User: The target, a bacterial DUF4019 domain-containing protein, presents strands where charged and hydrophobic side chains lie close together. How can an antibody Fv satisfy both?

Target: MTPAESRSYALDMFQQNPELYSEAHRRAILDGKVELGMAPFAARLAGGAFQYRVVADPAVWPEHSDPLKVMWRQSVQPDASEITMVFRNATQFGGAVPVTFRVDFERGAAWRIAVLNQ

Starting Fv: VH: QVQLVQSGAEVKKPGASVKVSCKASGYTFTKTVMHWVRQAPGQGLEWMGRILPNVGYTKYAPRLQDRVTMTRDTSTSTVYMELSSLRSEDTAVYYCARGSDPYSDDIAVWGQGTTVTVSS VL: DVVMTQSPLSLPVTLGQPASISCKSSQSLDDDFNNYFFNWFQQRPGQSPRRLIYKASTRESGVPDRFSGSGSGTDFTLKISRVEAEDVGVYYCMQAFQPPDTFGQGTRLEIK

Folding the sequences together gives this model.
């Protein structure tokens, strides 16, 4: 919930699964930034995520599958699920005011970061 | 200033391969998507694919998927596009183009183009 | 694939007069997040394309304010309020909503 708790949680995740996070991605996460190529749960560790849309790959997932499980699977076994995660934070772009932005994921990798209007 | 500088013109015979380079400068190479787009003489623009430079992940246009390979070298801030089994229809100007920084928008800044001529 | 259809394909214009170019997509380019992944490019003779408009209506830095973009859903328009000689070239719309990215056929703008 707090920034200190989020940072501590991220450090625990890095220690538990060191191969899942490159040094560059770990640095970006601790700076509160999403980078292209991050898996959804790695991006979530950057902080400020408050909404997601998950279109689960029907070849892998039954109807009404838990969105969190679909997103987690992309870290270990990516599939054709499409994921959009919406963030609001002041850290991504370094400004004085929080910015709302989306991140789109395909095959378990962030490929687009776009500022939302308003 | 942002610059995308491409390798020079190539003349190839049908059945050969071509590898075009695109060297980026003036921005953080790993923060934006790099695209390749081609334009046949007198024709419109055709998207070939994209690469995520930090991780090397690619997405190719389905029409070209079995013949195109995109790679990068982060130490030289350079992307490469290789097209194999060349045909006369592949005669075109080949452009690299990057997304916007810092917002990672789609296609914003274009290289100067590389002419590839495939002739028998 | 999303098909982008431009009209007209050829646009002769008198200097100082307005010009308008239409681009229609085969499917909506909107989603729940209020983004438009839609761009306009200008390609002058012998040059690389140059982005004019992104997010359907946002003008690129350094582009004259006589250029404006509008539209949503499937229908998009580029307008030039007063055409100048330097505006000669081919104009392309492009969608980046979903891969593969696709372009319109191009509209050749010429001075009468």
């Amino acid at each position: 919930m707090t920034p200190a708790e989020s940072r501590s949680y991220a450090l625990d995740m890095f220690q538990q699964n060191p191969e899942l996070y490159s040094e560059a991605h770990r640095r970006a996460i601790l700076d509160g930034k999403v980078e292209l190529g991050m898996a959804p749960f790695a991006a979530r560790l950057a902080g400020g995520a408050f909404q997601y849309r998950v279109v689960a790959d029907p070849a892998v997932w039954p109807e009404h599958s838990d969105p969190l499980k679909v997103m987690w699977r992309q870290s270990v076994q990516p599939d054709a699920s499409e994921i959009t995660m919406v963030f609001r934070n002041a850290t991504q772009f370094g400004g004085a005011v929080p910015v709302t932005f989306r991140v789109d994921f395909e095959r378990g990798a962030a490929w687009r970061i776009a500022v939302l209007n308003q | 200033q942002v610059q995308l500088v491409q390798s020079g013109a190539e003349v190839k015979k049908p059945g050969a391969s071509v590898k075009v380079s695109c060297k980026a400068s003036g921005y953080t190479f790993t923060k934006t998507v790099m695209h390749w787009v081609r334009q046949a003489p007198g024709q419109g623009l055709e998207w070939m694919g994209r690469i995520l430079p930090n991780v090397g992940y690619t997405k190719y246009a389905p029409r070209l998927q079995d013949r195109v390979t995109m790679t990068r070298d982060t130490s030289t801030s350079t992307v490469y596009m290789e097209l194999s089994s060349l045909r006369s229809e592949d005669t075109a100007v080949y452009y690299c183009a990057r997304g916007s920084d810092p917002y990672s928008d789609d296609i914003a800044v274009w290289g100067q183009g590389t002419t590839v001529t495939v002739s028998s | 694939d999303v098909v982008m259809t431009q009209s007209p394909l050829s646009l002769p214009v008198t200097l100082g007069q307005p010009a308008s170019i239409s681009c229609k997509s085969s499917q909506s380019l909107d989603d729940d997040f209020n983004n438009y992944f839609f761009n306009w490019f200008q390609q002058r003779p012998g040059q690389s394309p140059r982005r004019l408009i992104y997010k359907a209506s946002t003008r690129e830095s350094g582009v004259p304010d006589r250029f404006s973009g509008s539209g949503s859903g499937t229908d998009f328009t580029l307008k030039i309020s007063r055409v100048e000689a330097e505006d000669v070239g081919v104009y392309y719309c492009m969608q980046a909503f979903q891969p593969p990215d696709t372009f319109g056929q191009g509209t050749r703008l010429e001075i009468k």

Advisor: It starts with salt bridges to target Arg53, Arg102 and Glu106, alongside aromatic packing. Binder residues carry H: or L: for the heavy or light chain, target residues have no prefix, and each chain is numbered sequentially. All structures and outcomes here are computed, not measured.

User: H:Thr32 grazes Leu36, while L:Phe33 rests against Gln51, Arg53, Thr84, Val86, Arg102 and Leu116. Does the H:Thr32Phe/L:Phe33Asn variant hold on as well as before?

Advisor: No, it is predicted to hold far less well. No reliable pose emerges, so contacts cannot show which substitution is responsible.

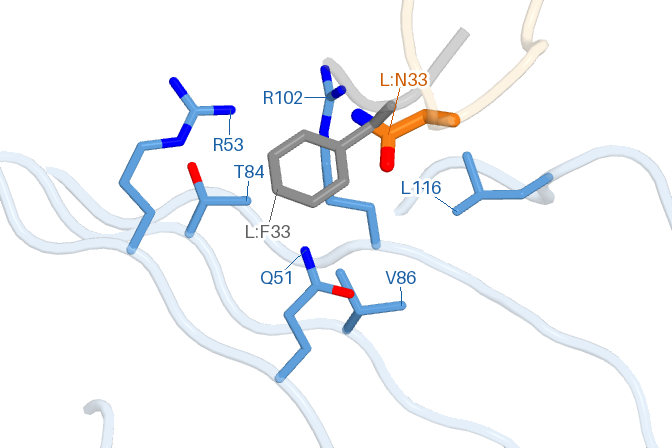
L:Phe33Asn near Val86, Arg102 and Leu116, with the old side chain gray, the new orange and target residues blue. Here and below, any dashes link polar atoms that lie close in one sampled model; only those that persist from model to model count as bonds in the text.

User: L:Asn35 hydrogen-bonds to Arg102, part of the patch under L:Phe33. Does L:Phe33Gln/L:Asn35Leu strengthen binding?

Advisor: No, predicted binding stays roughly level, and the start remains the working design. Glutamine now hydrogen-bonds to Arg102 and touches Leu116, while leucine covers Ala114 and Leu116. The two positions may be trading polar and hydrophobic roles.

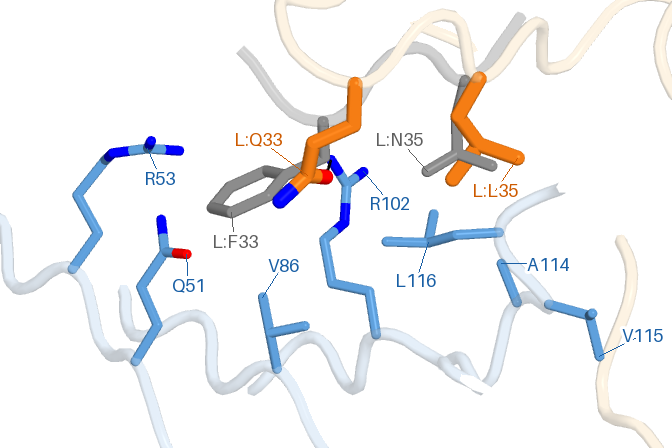
L:Phe33Gln/L:Asn35Leu beside Arg102, Ala114 and Leu116.

User: H:Ser104 contacts Ile113, and L:Phe37 lies against Arg102, Arg112 and Ala114. Does H:Ser104Ala/L:Phe37Tyr gain or lose affinity?

Advisor: It loses predicted affinity. Alanine makes a backbone hydrogen bond with Ile113, tyrosine keeps the ring's partners, and L:Asn35 reaches Leu116. These contacts leave the loss unexplained.

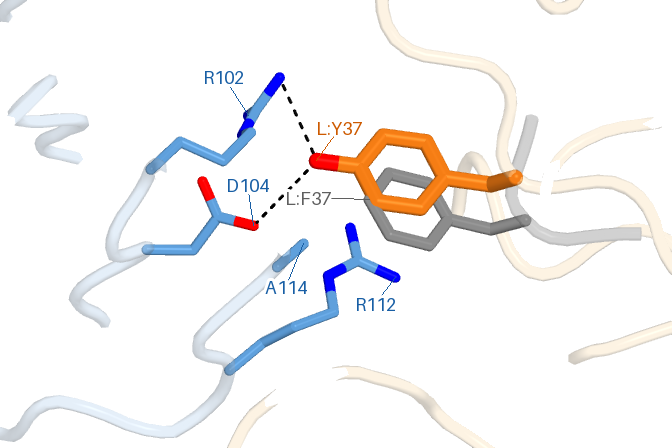
L:Phe37Tyr among Arg102, Asp104, Arg112 and Ala114.

User: Does H:Thr32Tyr alone, where threonine skims Leu36, weaken or strengthen the grip?

Advisor: It greatly weakens the modelled grip, leaving no dependable pose. Both aromatic replacements accompany large losses, suggesting that this spot in the first heavy-chain loop lacks room for a ring.

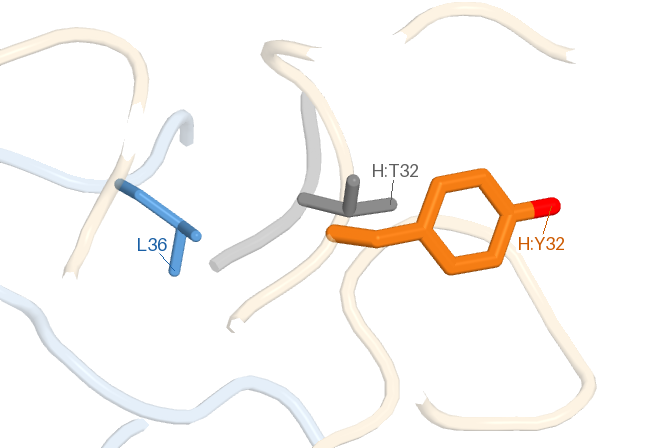
H:Thr32Tyr beside Leu36.

User: Does H:Ser104Trp, replacing the serine against Ile113, make the binder stickier?

Advisor: No, it is predicted to be less sticky. Tryptophan only brushes Leu36 and Ile113. Neighbouring H:Tyr103 leaves Phe93, gaining contact with Ala114 and a hydrogen bond to the Val115 backbone. The bulky indole probably shifts the loop without packing well itself.

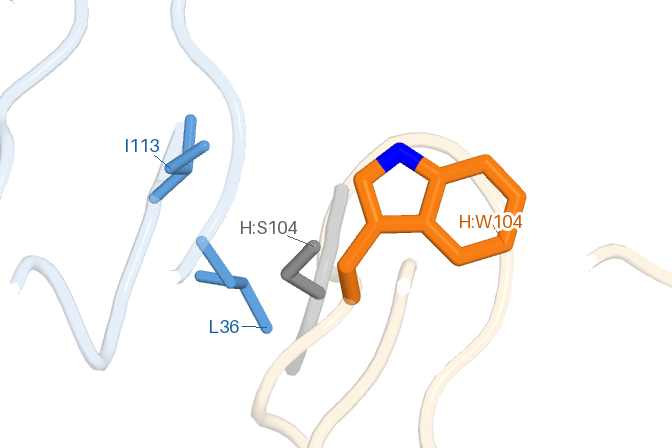
H:Ser104Trp near Leu36 and Ile113.

User: H:Tyr103 leans on Phe93 and Val115, while L:Asn34 hardly reaches Asn117. Is H:Tyr103Thr/L:Asn34Gly tolerated without loss of affinity?

Advisor: Yes, computed affinity even improves, and this becomes the working design. Threonine keeps both partners, glycine still grazes Asn117, and L:Asn35 gains contact with Leu116. The ring appears dispensable, and glycine may relax the light-chain loop, but their contributions cannot be separated.

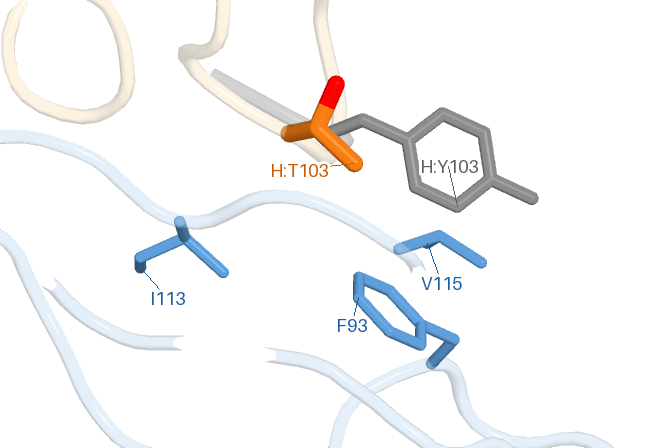
H:Tyr103Thr with Phe93, Ile113 and Val115.

User: H:Tyr57 now rests on Arg107, while H:Ser104 touches Leu36 and shares a backbone hydrogen bond with Ile113. Does H:Tyr57Gln/H:Ser104Pro hold on as well?

Advisor: Yes, about as well by prediction, so the working design stands. Glutamine hydrogen-bonds to the backbones of Glu106 and Arg107. Proline, which has no amide hydrogen, loses the Ile113 bond, and contacts with Phe93 and Gln51 disappear elsewhere. Gains and losses may cancel.

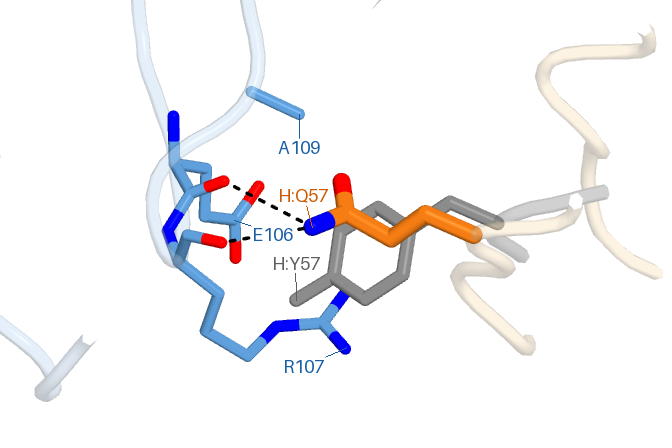
H:Tyr57Gln near Glu106, Arg107 and Ala109.

User: Does H:Tyr57Gln by itself, replacing that ring on Arg107, strengthen binding?

Advisor: Yes, predicted binding strengthens, and the substitution is kept. Glutamine retains the Arg107 packing and makes both hydrogen bonds, apparently outweighing a close approach between positively charged H:Arg50 and Arg107. This implies that proline offsets the benefit in the paired variant.

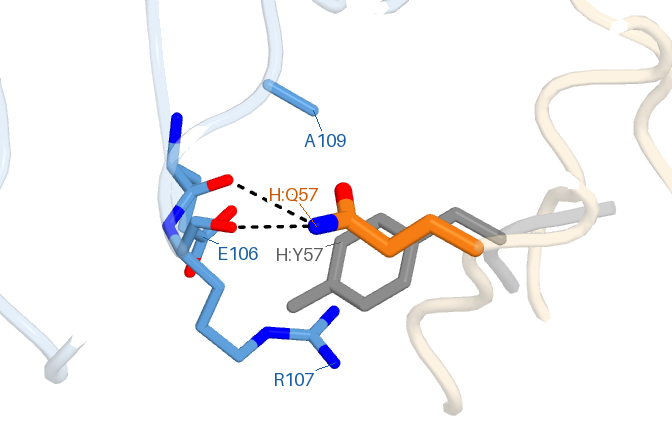
H:Tyr57Gln alongside Glu106, Arg107 and Ala109.

User: H:Val55 sits against Gly37, and L:Phe33 covers Gln51, Arg53, Thr84, Val86 and Leu116. Does H:Val55Tyr/L:Phe33Ser gain or lose affinity?

Advisor: It loses a great deal of computed affinity, and its placement is uncertain. Tyrosine might crowd Gly37, or serine might leave the patch uncovered.

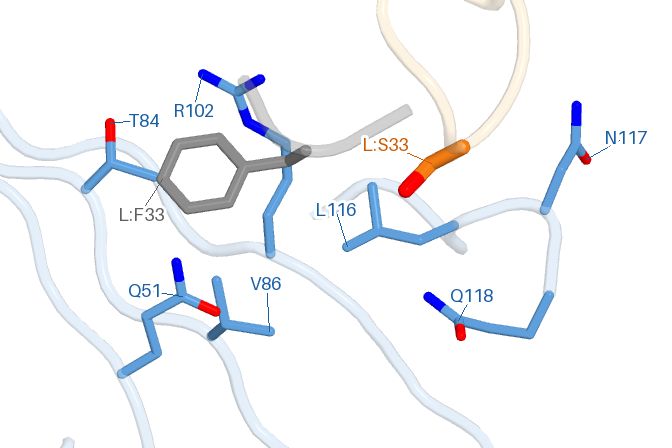
L:Phe33Ser, laid onto the earlier design's pose, near Val86, Arg102 and Leu116.

User: Does L:Phe33Asn alone, over that same patch, weaken or strengthen the grip?

Advisor: It sharply weakens the predicted grip. Asparagine retains only Leu116, and H:Asp105 loses contact with Ala114. A short polar side chain seems unable to cover this surface, whereas the longer glutamine, tolerated alongside L:Leu35, can bond to Arg102.

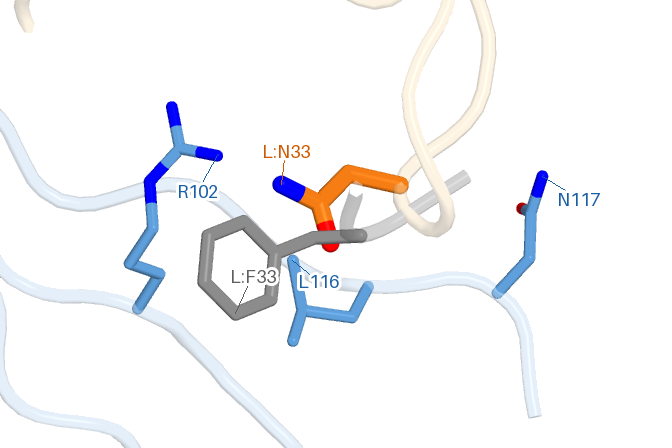
L:Phe33Asn near Arg102, Leu116 and Asn117, with the old binder laid onto the new pose.

User: H:Gln57 bonds to the Glu106 and Arg107 backbones, while L:Gln98 has no lasting target contact. Does H:Gln57Lys/L:Gln98Lys make the binder stickier?

Advisor: No, it is modelled as about equally sticky and is not kept. H:Lys57 preserves the Arg107 bond and touches Ala109, while L:Lys98 finds no steady partner. Hydrogen bonds from H:Thr58 and L:Lys55 vanish, perhaps balanced by less repulsion between H:Arg50 and Arg107.

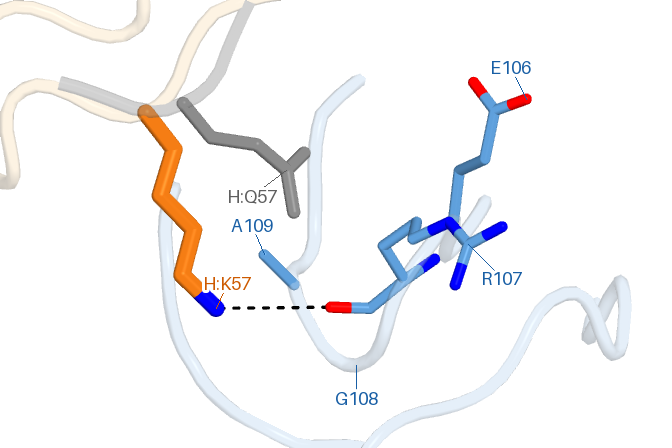
H:Gln57Lys beside Glu106, Arg107, Gly108 and Ala109.

User: H:Gln57Leu/L:Gly34Asn replaces that backbone-binding glutamine and the glycine skimming Asn117. Is it tolerated without loss of affinity?

Advisor: No, predicted affinity drops. Leucine touches Arg107, but its side chain cannot donate hydrogen bonds as glutamine and lysine do. That plausibly matters, although the restored asparagine, still only grazing Asn117, may contribute.

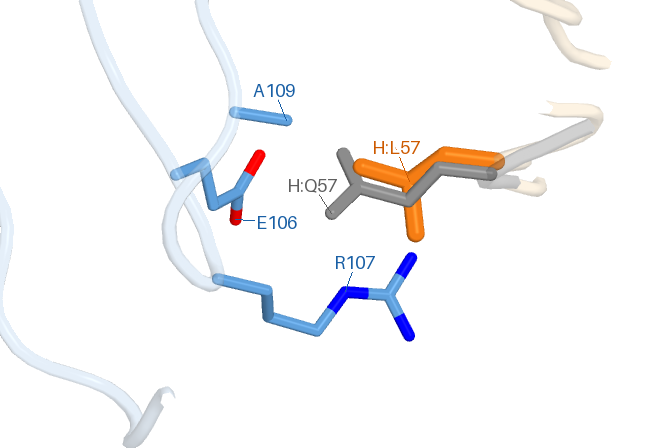
H:Gln57Leu with Glu106, Arg107 and Ala109.

User: H:Asp106 has no persistent target partner. Does H:Asp106Glu hold on as well as before?

Advisor: Yes, about as well in the model, and aspartate stays. Glutamate keeps the charge and also finds no partner, which probably explains the indifference.

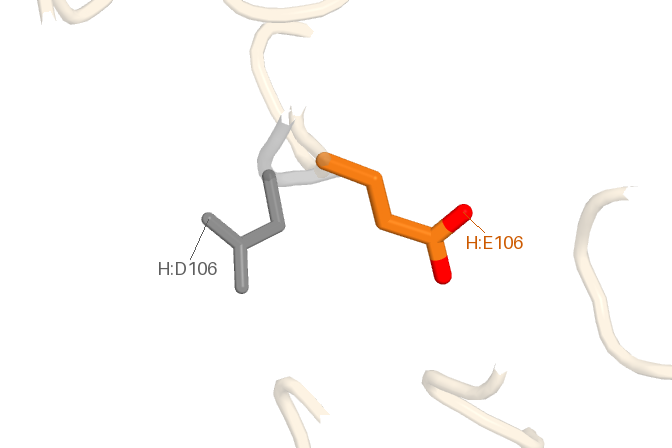
H:Asp106Glu, with no target residue close enough to draw.

User: H:Pro102 meets Phe93, and L:Phe33 still spans the patch around Val86. Does H:Pro102Tyr/L:Phe33Leu strengthen binding?

Advisor: Yes, predicted binding strengthens, and both substitutions are kept. Tyrosine lies against Val115 and forms a backbone hydrogen bond with it, while leucine contacts Val86 and Arg102. H:Asp105 trades Ala114 for Trp111 and a salt bridge with Arg112, although H:Gln57 loses its Glu106 bond and H:Thr103 leaves Phe93. Removing proline may help the loop pair with the target strand while leucine preserves hydrophobic cover, but neither is tested alone.

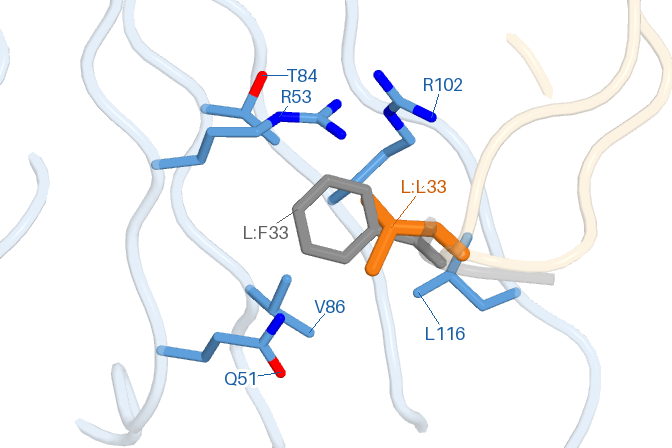
L:Phe33Leu near Arg53, Val86, Arg102 and Leu116.

User: Which design is best overall?

Advisor: The one carrying H:Tyr57Gln/H:Pro102Tyr/H:Tyr103Thr/L:Phe33Leu/L:Asn34Gly. It is predicted to bind far better than the start, with a confidently modelled interface.

Final Fv: VH: QVQLVQSGAEVKKPGASVKVSCKASGYTFTKTVMHWVRQAPGQGLEWMGRILPNVGQTKYAPRLQDRVTMTRDTSTSTVYMELSSLRSEDTAVYYCARGSDYTSDDIAVWGQGTTVTVSS VL: DVVMTQSPLSLPVTLGQPASISCKSSQSLDDDLGNYFFNWFQQRPGQSPRRLIYKASTRESGVPDRFSGSGSGTDFTLKISRVEAEDVGVYYCMQAFQPPDTFGQGTRLEIK

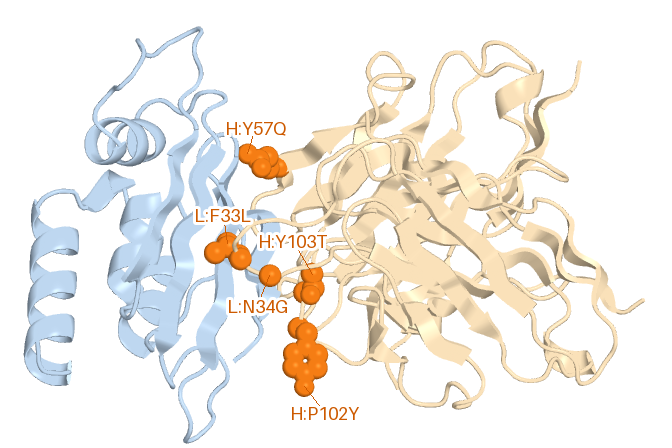
The final complex, with the target pale blue, the binder pale orange and changed side chains as orange spheres.

User: What does this target want from a binder?

Advisor: The predictions favor hydrogen bonds to its exposed backbone: glutamine at H:57 reaching Arg107, and a third heavy-chain loop pairing with Val115 and Ile113 through H:Tyr102 and the small H:Ser104. Threonine suffices between them.

They also favor hydrophobic cover, with leucine or phenylalanine at L:33 over Val86 and L:Phe37 over Ala114. Complementary charges surround this packing, though their importance is untested: L:Asp31 and L:Asp32 face Arg53, L:Asp31 also meets Arg102, H:Asp105 meets Arg112, and H:Arg50 and H:Lys59 meet Glu106.

The predictions argue against aromatic rings at H:32, tryptophan or proline at H:104, short polar residues at L:33 and, less certainly, a purely hydrophobic side chain at H:57.